User: The target is an acyl carrier protein from an unclassified Streptomyces: MTQSGWPDAFERIVRAHATALTDEDALEPQAALFDLGLDSLGMISLLVDVEVEFGVTLPQDALGAETFATPERLWNAVGAASHGE
The starting nanobody, numbered sequentially rather than by an antibody scheme, is: QVQLVESGGGSVQPGGSLRLSCVVSGYYFSINAMGWFRQVPGKGLEWVSGITIRTDKTYYADSVKGRFTISQDNAKNTVYLQMNSLKPEDTAMYYCAAARTDVREYEYLRYWGKGTQVTVSS

A model of the two together, with the target as the first chain:
Amino acid sequence: MTQSGWPDAFERIVRAHATALTDEDALEPQAALFDLGLDSLGMISLLVDVEVEFGVTLPQDALGAETFATPERLWNAVGAASHGE
Amino acid sequence: QVQLVESGGGSVQPGGSLRLSCVVSGYYFSINAMGWFRQVPGKGLEWVSGITIRTDKTYYADSVKGRFTISQDNAKNTVYLQMNSLKPEDTAMYYCAAARTDVREYEYLRYWGKGTQVTVSS
């Protein structure tokens, strides 16, 4: 469990796609992922990585800029999919 | 050097069908997702559909859901986009894209094809 309240695995996945983030930078819950290098194709790949890692399927309406805007929004979507779909 | 080559574009009348193919060649490891994007001249890229390579999960933009089907044939290193009930607003250059992620190495790589034109008009 990281300081931000998500698992280390989630942090590593998001950092892989946030290509502008340096090792020295904290991954802040409200960081703007699109400013950190996430793009349209990256959203698909990031979605895949998260779904595979956590064994969830995000609903189709979770595919969009709002869900992928920040790490916190994405993690909340993963939590919602884990508990009830 | 991963290369993506699209084919199957062309001109059709409204209501018609086309099947796009995207062949992946060259050396690659762990392509985890592929997708289709489209672009009307003078407009931005629009995501159309995506597929997970290992788990075979499919995703669609609302504008194409129910009309388009993405699929894969891993033996041929090929992803397909079956486009049915085509409308004039589907006219665009269609691009295949692939993503590779190595989470342990913090590596994200992406590849694009050259595009194939789809024109839907009377």

Advisor: All structures and binding effects here are computed, not measured, and may be mistaken.

User: What does A97V/R110T do in the first trial?

Advisor: It is predicted to be neutral, so the starting design stays. In CDR3, Val97 rests against the target's Leu41, which alanine only grazed. Thr110 gives up arginine's contact with Leu41 and its salt bridge to target Asp39. The two effects may cancel, or both may be small.

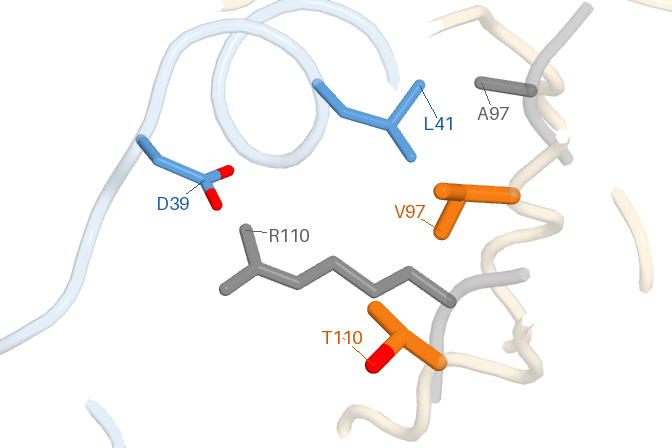
A97V and R110T are shown with target Asp39 and Leu41, with old side chains gray, new ones orange and target residues blue. Here and below, any dashes link polar atoms that lie close in one sampled model; some don't hold up in repeat predictions, and the text doesn't count them.

User: What about Y59R/Y106R?

Advisor: This is a poorer predicted binder and is dropped. Tyr59 in CDR2 brushed the target's Leu47 and Leu63, while Tyr106 in CDR3 lay against target Arg12. Arginine may suit neither hydrophobic nor positive neighbors, but the variant cannot be placed reliably, so its contacts are unknown.

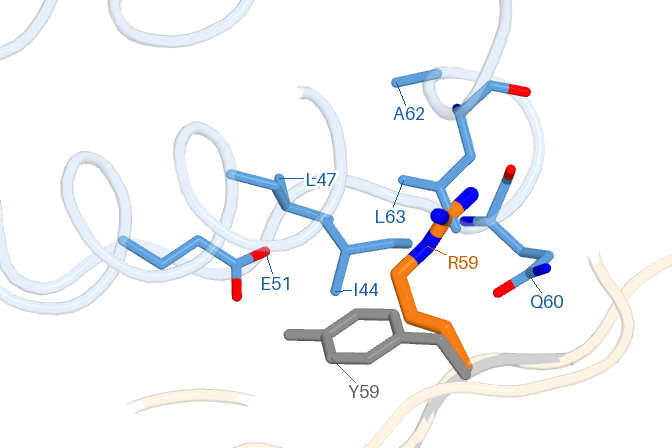
Y59R is overlaid on the earlier pose, near target Ile44, Leu47 and Leu63.

User: How does S30G/R110E fare?

Advisor: It is expected to be a much stronger binder and becomes the best design so far. Position 30 in CDR1 has no stable target contact before or after. Glu110 still touches the target's Leu41, but replaces the salt bridge to Asp39 with a nearby like charge, and the binder's Thr101 stops packing against target His17. These contacts do not explain the gain, and neither edit can be credited alone.

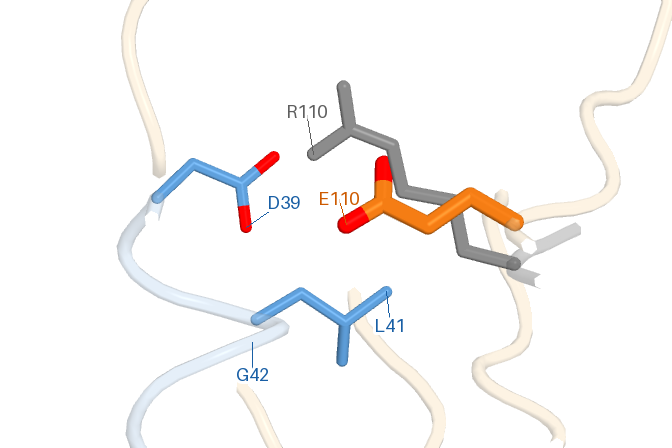
R110E is shown with target Asp39, Leu41 and Gly42.

User: And T101A/Y106N on that background?

Advisor: It scores far below the best design so far and is discarded. In CDR3, Ala101 lacks the hydroxyl that hydrogen-bonded to the target's Asp49. Asn106 only skims the surface, whereas tyrosine lay against target Arg12 and Arg15. Either loss could matter, despite a new contact between binder Tyr59 and target Leu47.

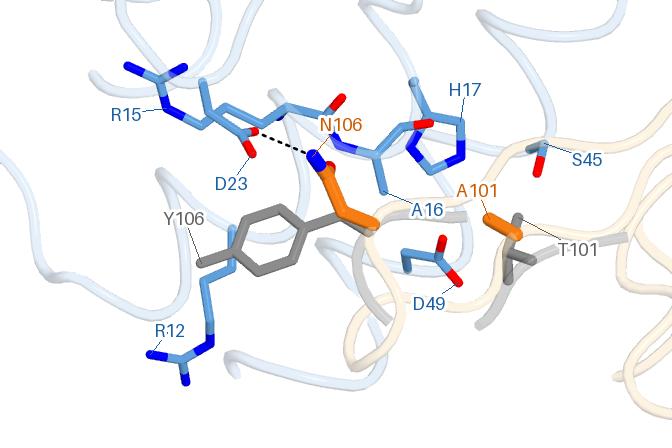
T101A and Y106N appear with target Arg12, Arg15 and Asp49.

User: What happens with T101A/Y108G?

Advisor: The pair is computed to be highly unfavorable and is not kept. The hydroxyl facing target Asp49 goes again, along with CDR3's Tyr108, which sat against the target's His17, Thr19 and Gly42 and hydrogen-bonded to the Gly42 backbone. Glycine has no side chain to do either job, though the variant's binding position is uncertain.

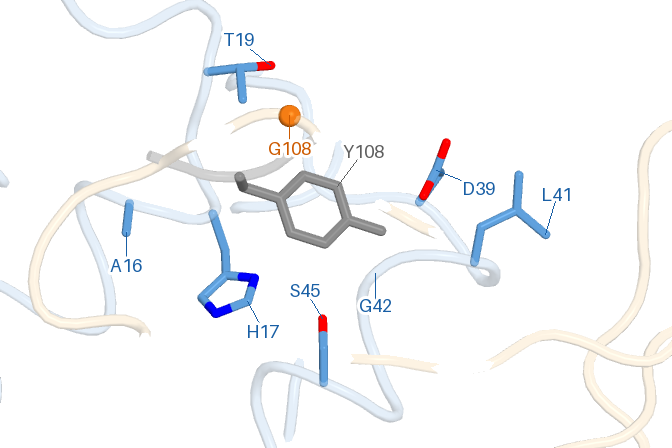
Y108G is shown with target His17, Thr19 and Gly42.

User: How about T101S/Y108I?

Advisor: This is a much poorer predicted binder, also set aside. Ser101 keeps the hydrogen bond to target Asp49 but not threonine's packing. Ile108 contacts the target's Ala16 and His17 but cannot bond to the Gly42 backbone, and framework Trp47 loses its contact with target Ile44. Losing tyrosine's reach and hydroxyl is a plausible cause.

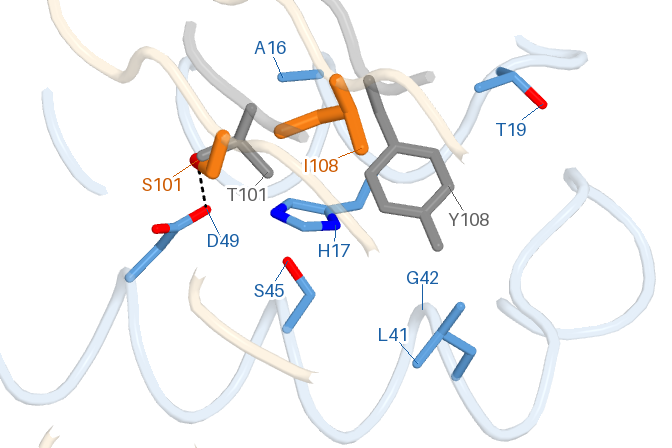
Y108I and T101S appear with target Ala16, His17, Gly42 and Asp49.

User: What does Y59W/Y108F give?

Advisor: It is predicted to be strongly deleterious and is dropped. In the best design so far, binder Tyr59 nestles against target Ile44 and Leu63. Tryptophan may be too bulky there, while Phe108 lacks the hydroxyl for bonding to target Gly42. With no dependable structure for the complex, both ideas remain tentative.

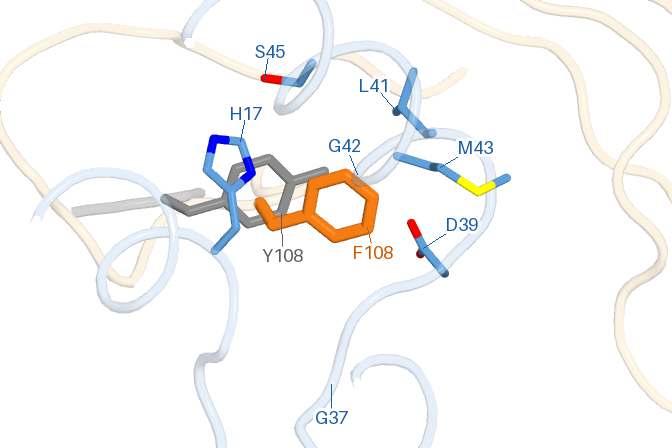
Y108F is overlaid on the earlier pose, near target His17, Leu41 and Gly42.

User: And R104V/Y106L?

Advisor: A much weaker binder is expected, so neither edit stays. Arg104 in CDR3 had no lasting target contact, while Tyr106 leaned on the target's Arg12 and Arg15. The new hydrophobic residues might alter the loop, but their placement is too uncertain to explain the result.

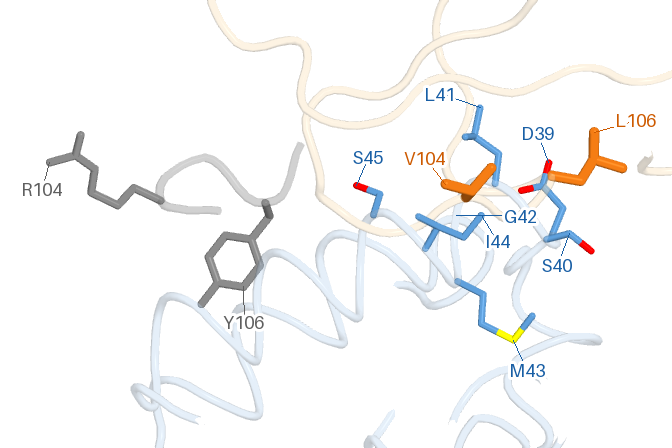
Y106L and R104V are overlaid on the earlier pose, with target Asp39 through Ser45.

User: What is the outcome for A33P/Y59K?

Advisor: It scores far below the best design so far and is discarded. Ala33 in CDR1 fitted against target Ile44 and Ser45, and Tyr59 covered target Ile44 and Leu63. Proline could distort the backbone, and lysine would bring charge to a hydrophobic patch, although no trustworthy binding arrangement emerges to check this.

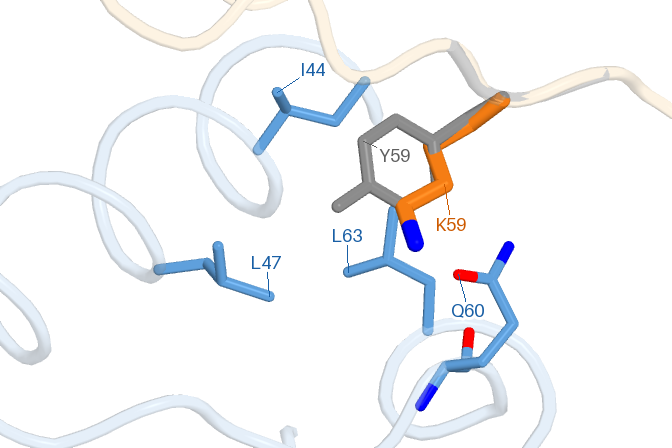
Y59K is overlaid on the earlier pose, near target Ile44, Leu47, Gln60 and Leu63.

User: What about Y106L/Y108W?

Advisor: This combination is computed to be very unfavorable and is left behind. It replaces the tyrosine on target Arg12 and Arg15 and the one on target His17, Thr19 and Gly42. Tryptophan is aromatic, but its larger ring may not reproduce the backbone hydrogen bond. How the variant sits is unresolved.

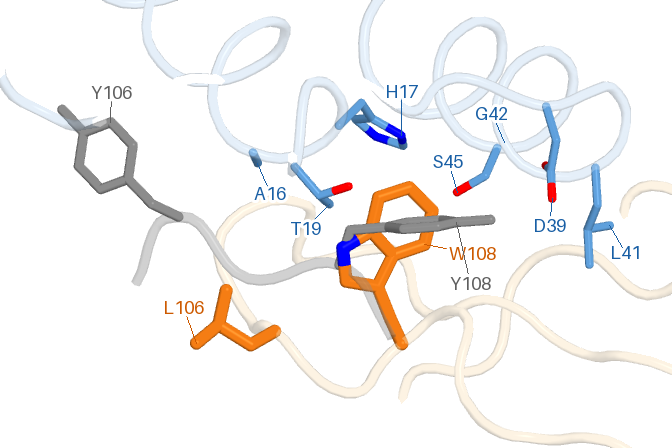
Y108W and Y106L are overlaid on the earlier pose, near target Ala16, His17 and Gly42.

User: How does G35N/Y59I do?

Advisor: It is a far poorer predicted binder and is not adopted. In CDR1, Gly35 only grazed target Leu41, whereas Asn35 presses on Ile44. Ile59 keeps target Leu63 but loses Ile44. The binder's Phe37 and Trp112 gain contacts with target Ser40 and Leu41, while its Ala33, Trp47 and Thr101 lose packing against Ser45, Ser40 and Asp49, respectively. That suggests a shifted, less suitable fit.

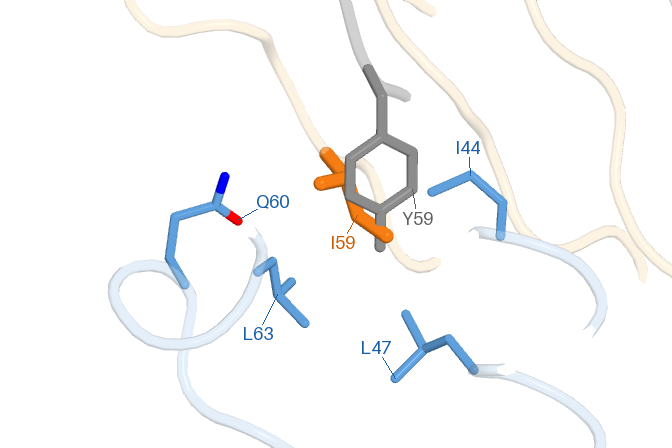
Y59I is shown with target Ile44, Leu47, Gln60 and Leu63.

User: And Y59V/Y108T?

Advisor: The edits are predicted to be severely deleterious and are dropped. Short, branched side chains probably cannot reach as the tyrosines did, from position 59 to target Ile44 and Leu63, or from 108 to target Gly42. The new contacts cannot be assigned with confidence.

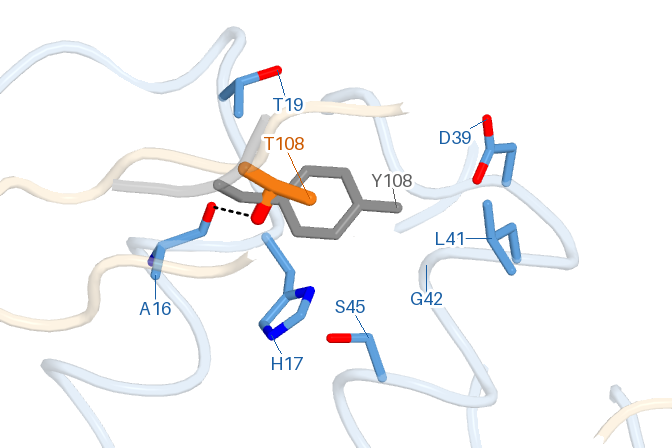
Y108T is shown with target His17, Thr19 and Gly42.

User: What does Y106K/Y108R do?

Advisor: It is expected to be a much weaker binder and is not kept. Lys106 trades packing against target Arg12 and Arg15 for a salt bridge to Asp23. Arg108 retains target His17 and pairs with Asp39, but loses Thr19 and Gly42. Binder Thr101 also leaves target Asp49 for His17 and Ser45, and binder Tyr59 gains target Leu47. The salt bridges apparently do not repay the losses.

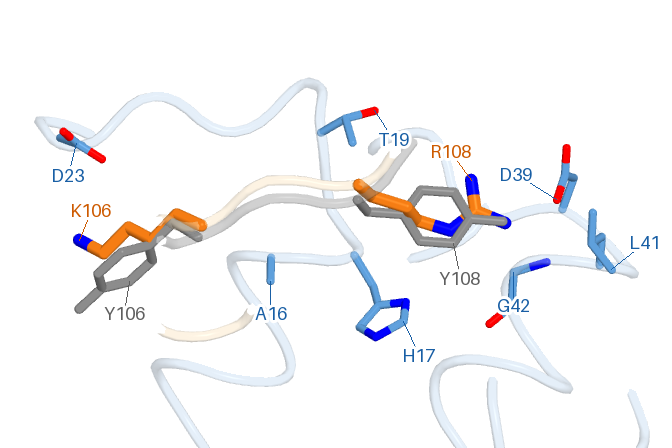
Y108R and Y106K appear with target His17, Asp23 and Asp39.

User: How about T101S/Y106G?

Advisor: It scores above the best design so far and takes its place. Ser101 preserves the hydrogen bond to target Asp49, with less packing. Gly106 merely brushes target Arg12 and Ala16, but binder Val103 gains a backbone hydrogen bond to Arg12. Glycine's flexibility may let the loop settle differently, though the edits are not tested separately. Tyr106 thus looks dispensable, and Y108I becomes the likelier culprit in T101S/Y108I.

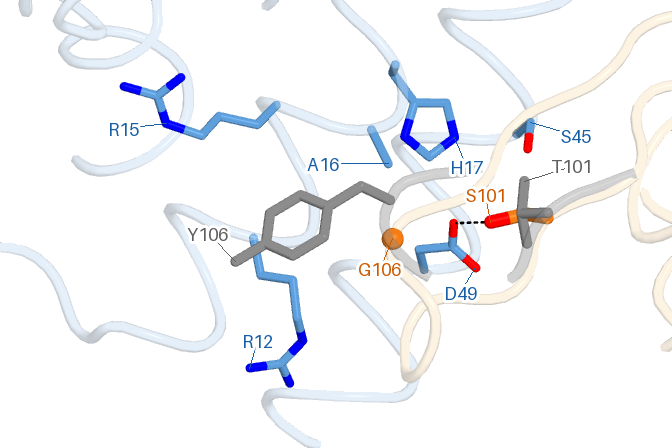
T101S and Y106G appear with target Arg12, Ala16 and Asp49.

User: What happens with K57R/E105R?

Advisor: This pair is computed to be favorable, and both edits carry forward. In CDR2, Lys57 hardly reached the target's Thr57. Arg57 forms a salt bridge with target Glu51 and hydrogen bonds to Gln60 and the Leu58 backbone, as its broad guanidinium group can serve several partners. Position 105 in CDR3 makes no consistent contact either way, so Arg57 is the likelier contributor, although no trial isolates it.

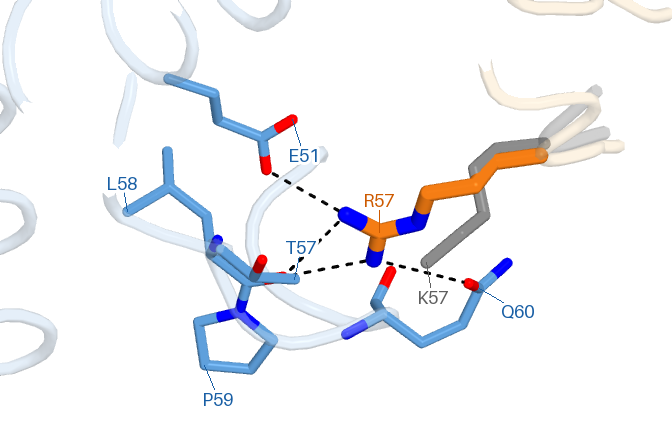
K57R is shown with target Glu51, Leu58 and Gln60.

User: And A98R/Y108R?

Advisor: The result is a much poorer predicted binder, so it is discarded. Ala98 in CDR3 lightly touched target Leu41, and arginine may be too large there. Replacing Tyr108 also removes the side chain that engaged target His17 and Gly42. No reliable placement is available to separate these possibilities.

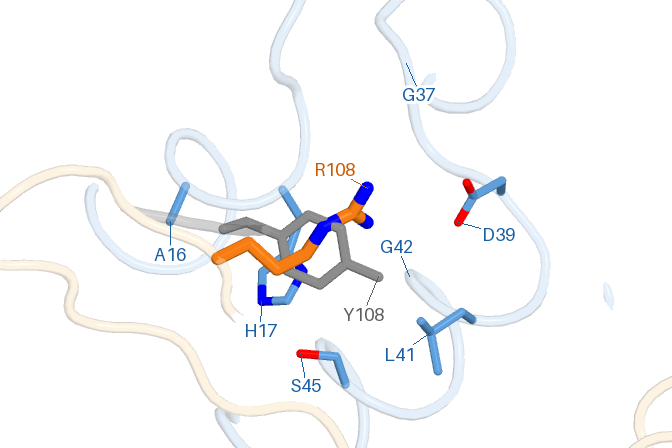
Y108R is shown with target His17, Asp39 and Gly42.

User: Which design is best overall, and what does this target want?

Advisor: The best carries S30G/K57R/T101S/E105R/Y106G/R110E. It is expected to be a much stronger binder than the start, with a confidently modelled interface.

Its sequence is: QVQLVESGGGSVQPGGSLRLSCVVSGYYFGINAMGWFRQVPGKGLEWVSGITIRTDRTYYADSVKGRFTISQDNAKNTVYLQMNSLKPEDTAMYYCAAARSDVRRGEYLEYWGKGTQVTVSS

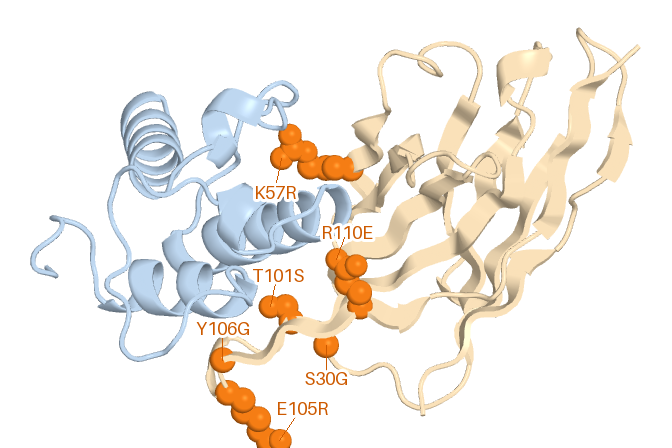
The final complex shows the target in pale blue and the binder in pale orange, with side chains changed from the start as orange spheres.

The predictions favor covering the target's helix around Leu41, Ile44 and Val48 with aromatic and small side chains, here the binder's Phe37, Trp47, Tyr59, Ala33, Thr52 and Ala99. Polar contacts surround that patch: binder Asn32 bonds to target Ser45 and Asp49, a small hydroxyl side chain at 101 bonds to Asp49, and Arg57 reaches target Glu51, Leu58 and Gln60.

They also favor keeping tyrosine at binder position 59, against target Ile44 and Leu63, and at 108, against target His17 and bonded to the Gly42 backbone. Every variant replacing either scores lower, though always with a second edit. Binder position 106 accepts glycine alongside Ser101, and Gly30 with Glu110 is strongly favored for reasons the contacts do not reveal.

With the same caution about paired edits, the predictions argue against alanine at binder position 101, proline at 33, larger residues at 35 or 98, and new salt bridges that come at the cost of established packing and hydrogen bonds.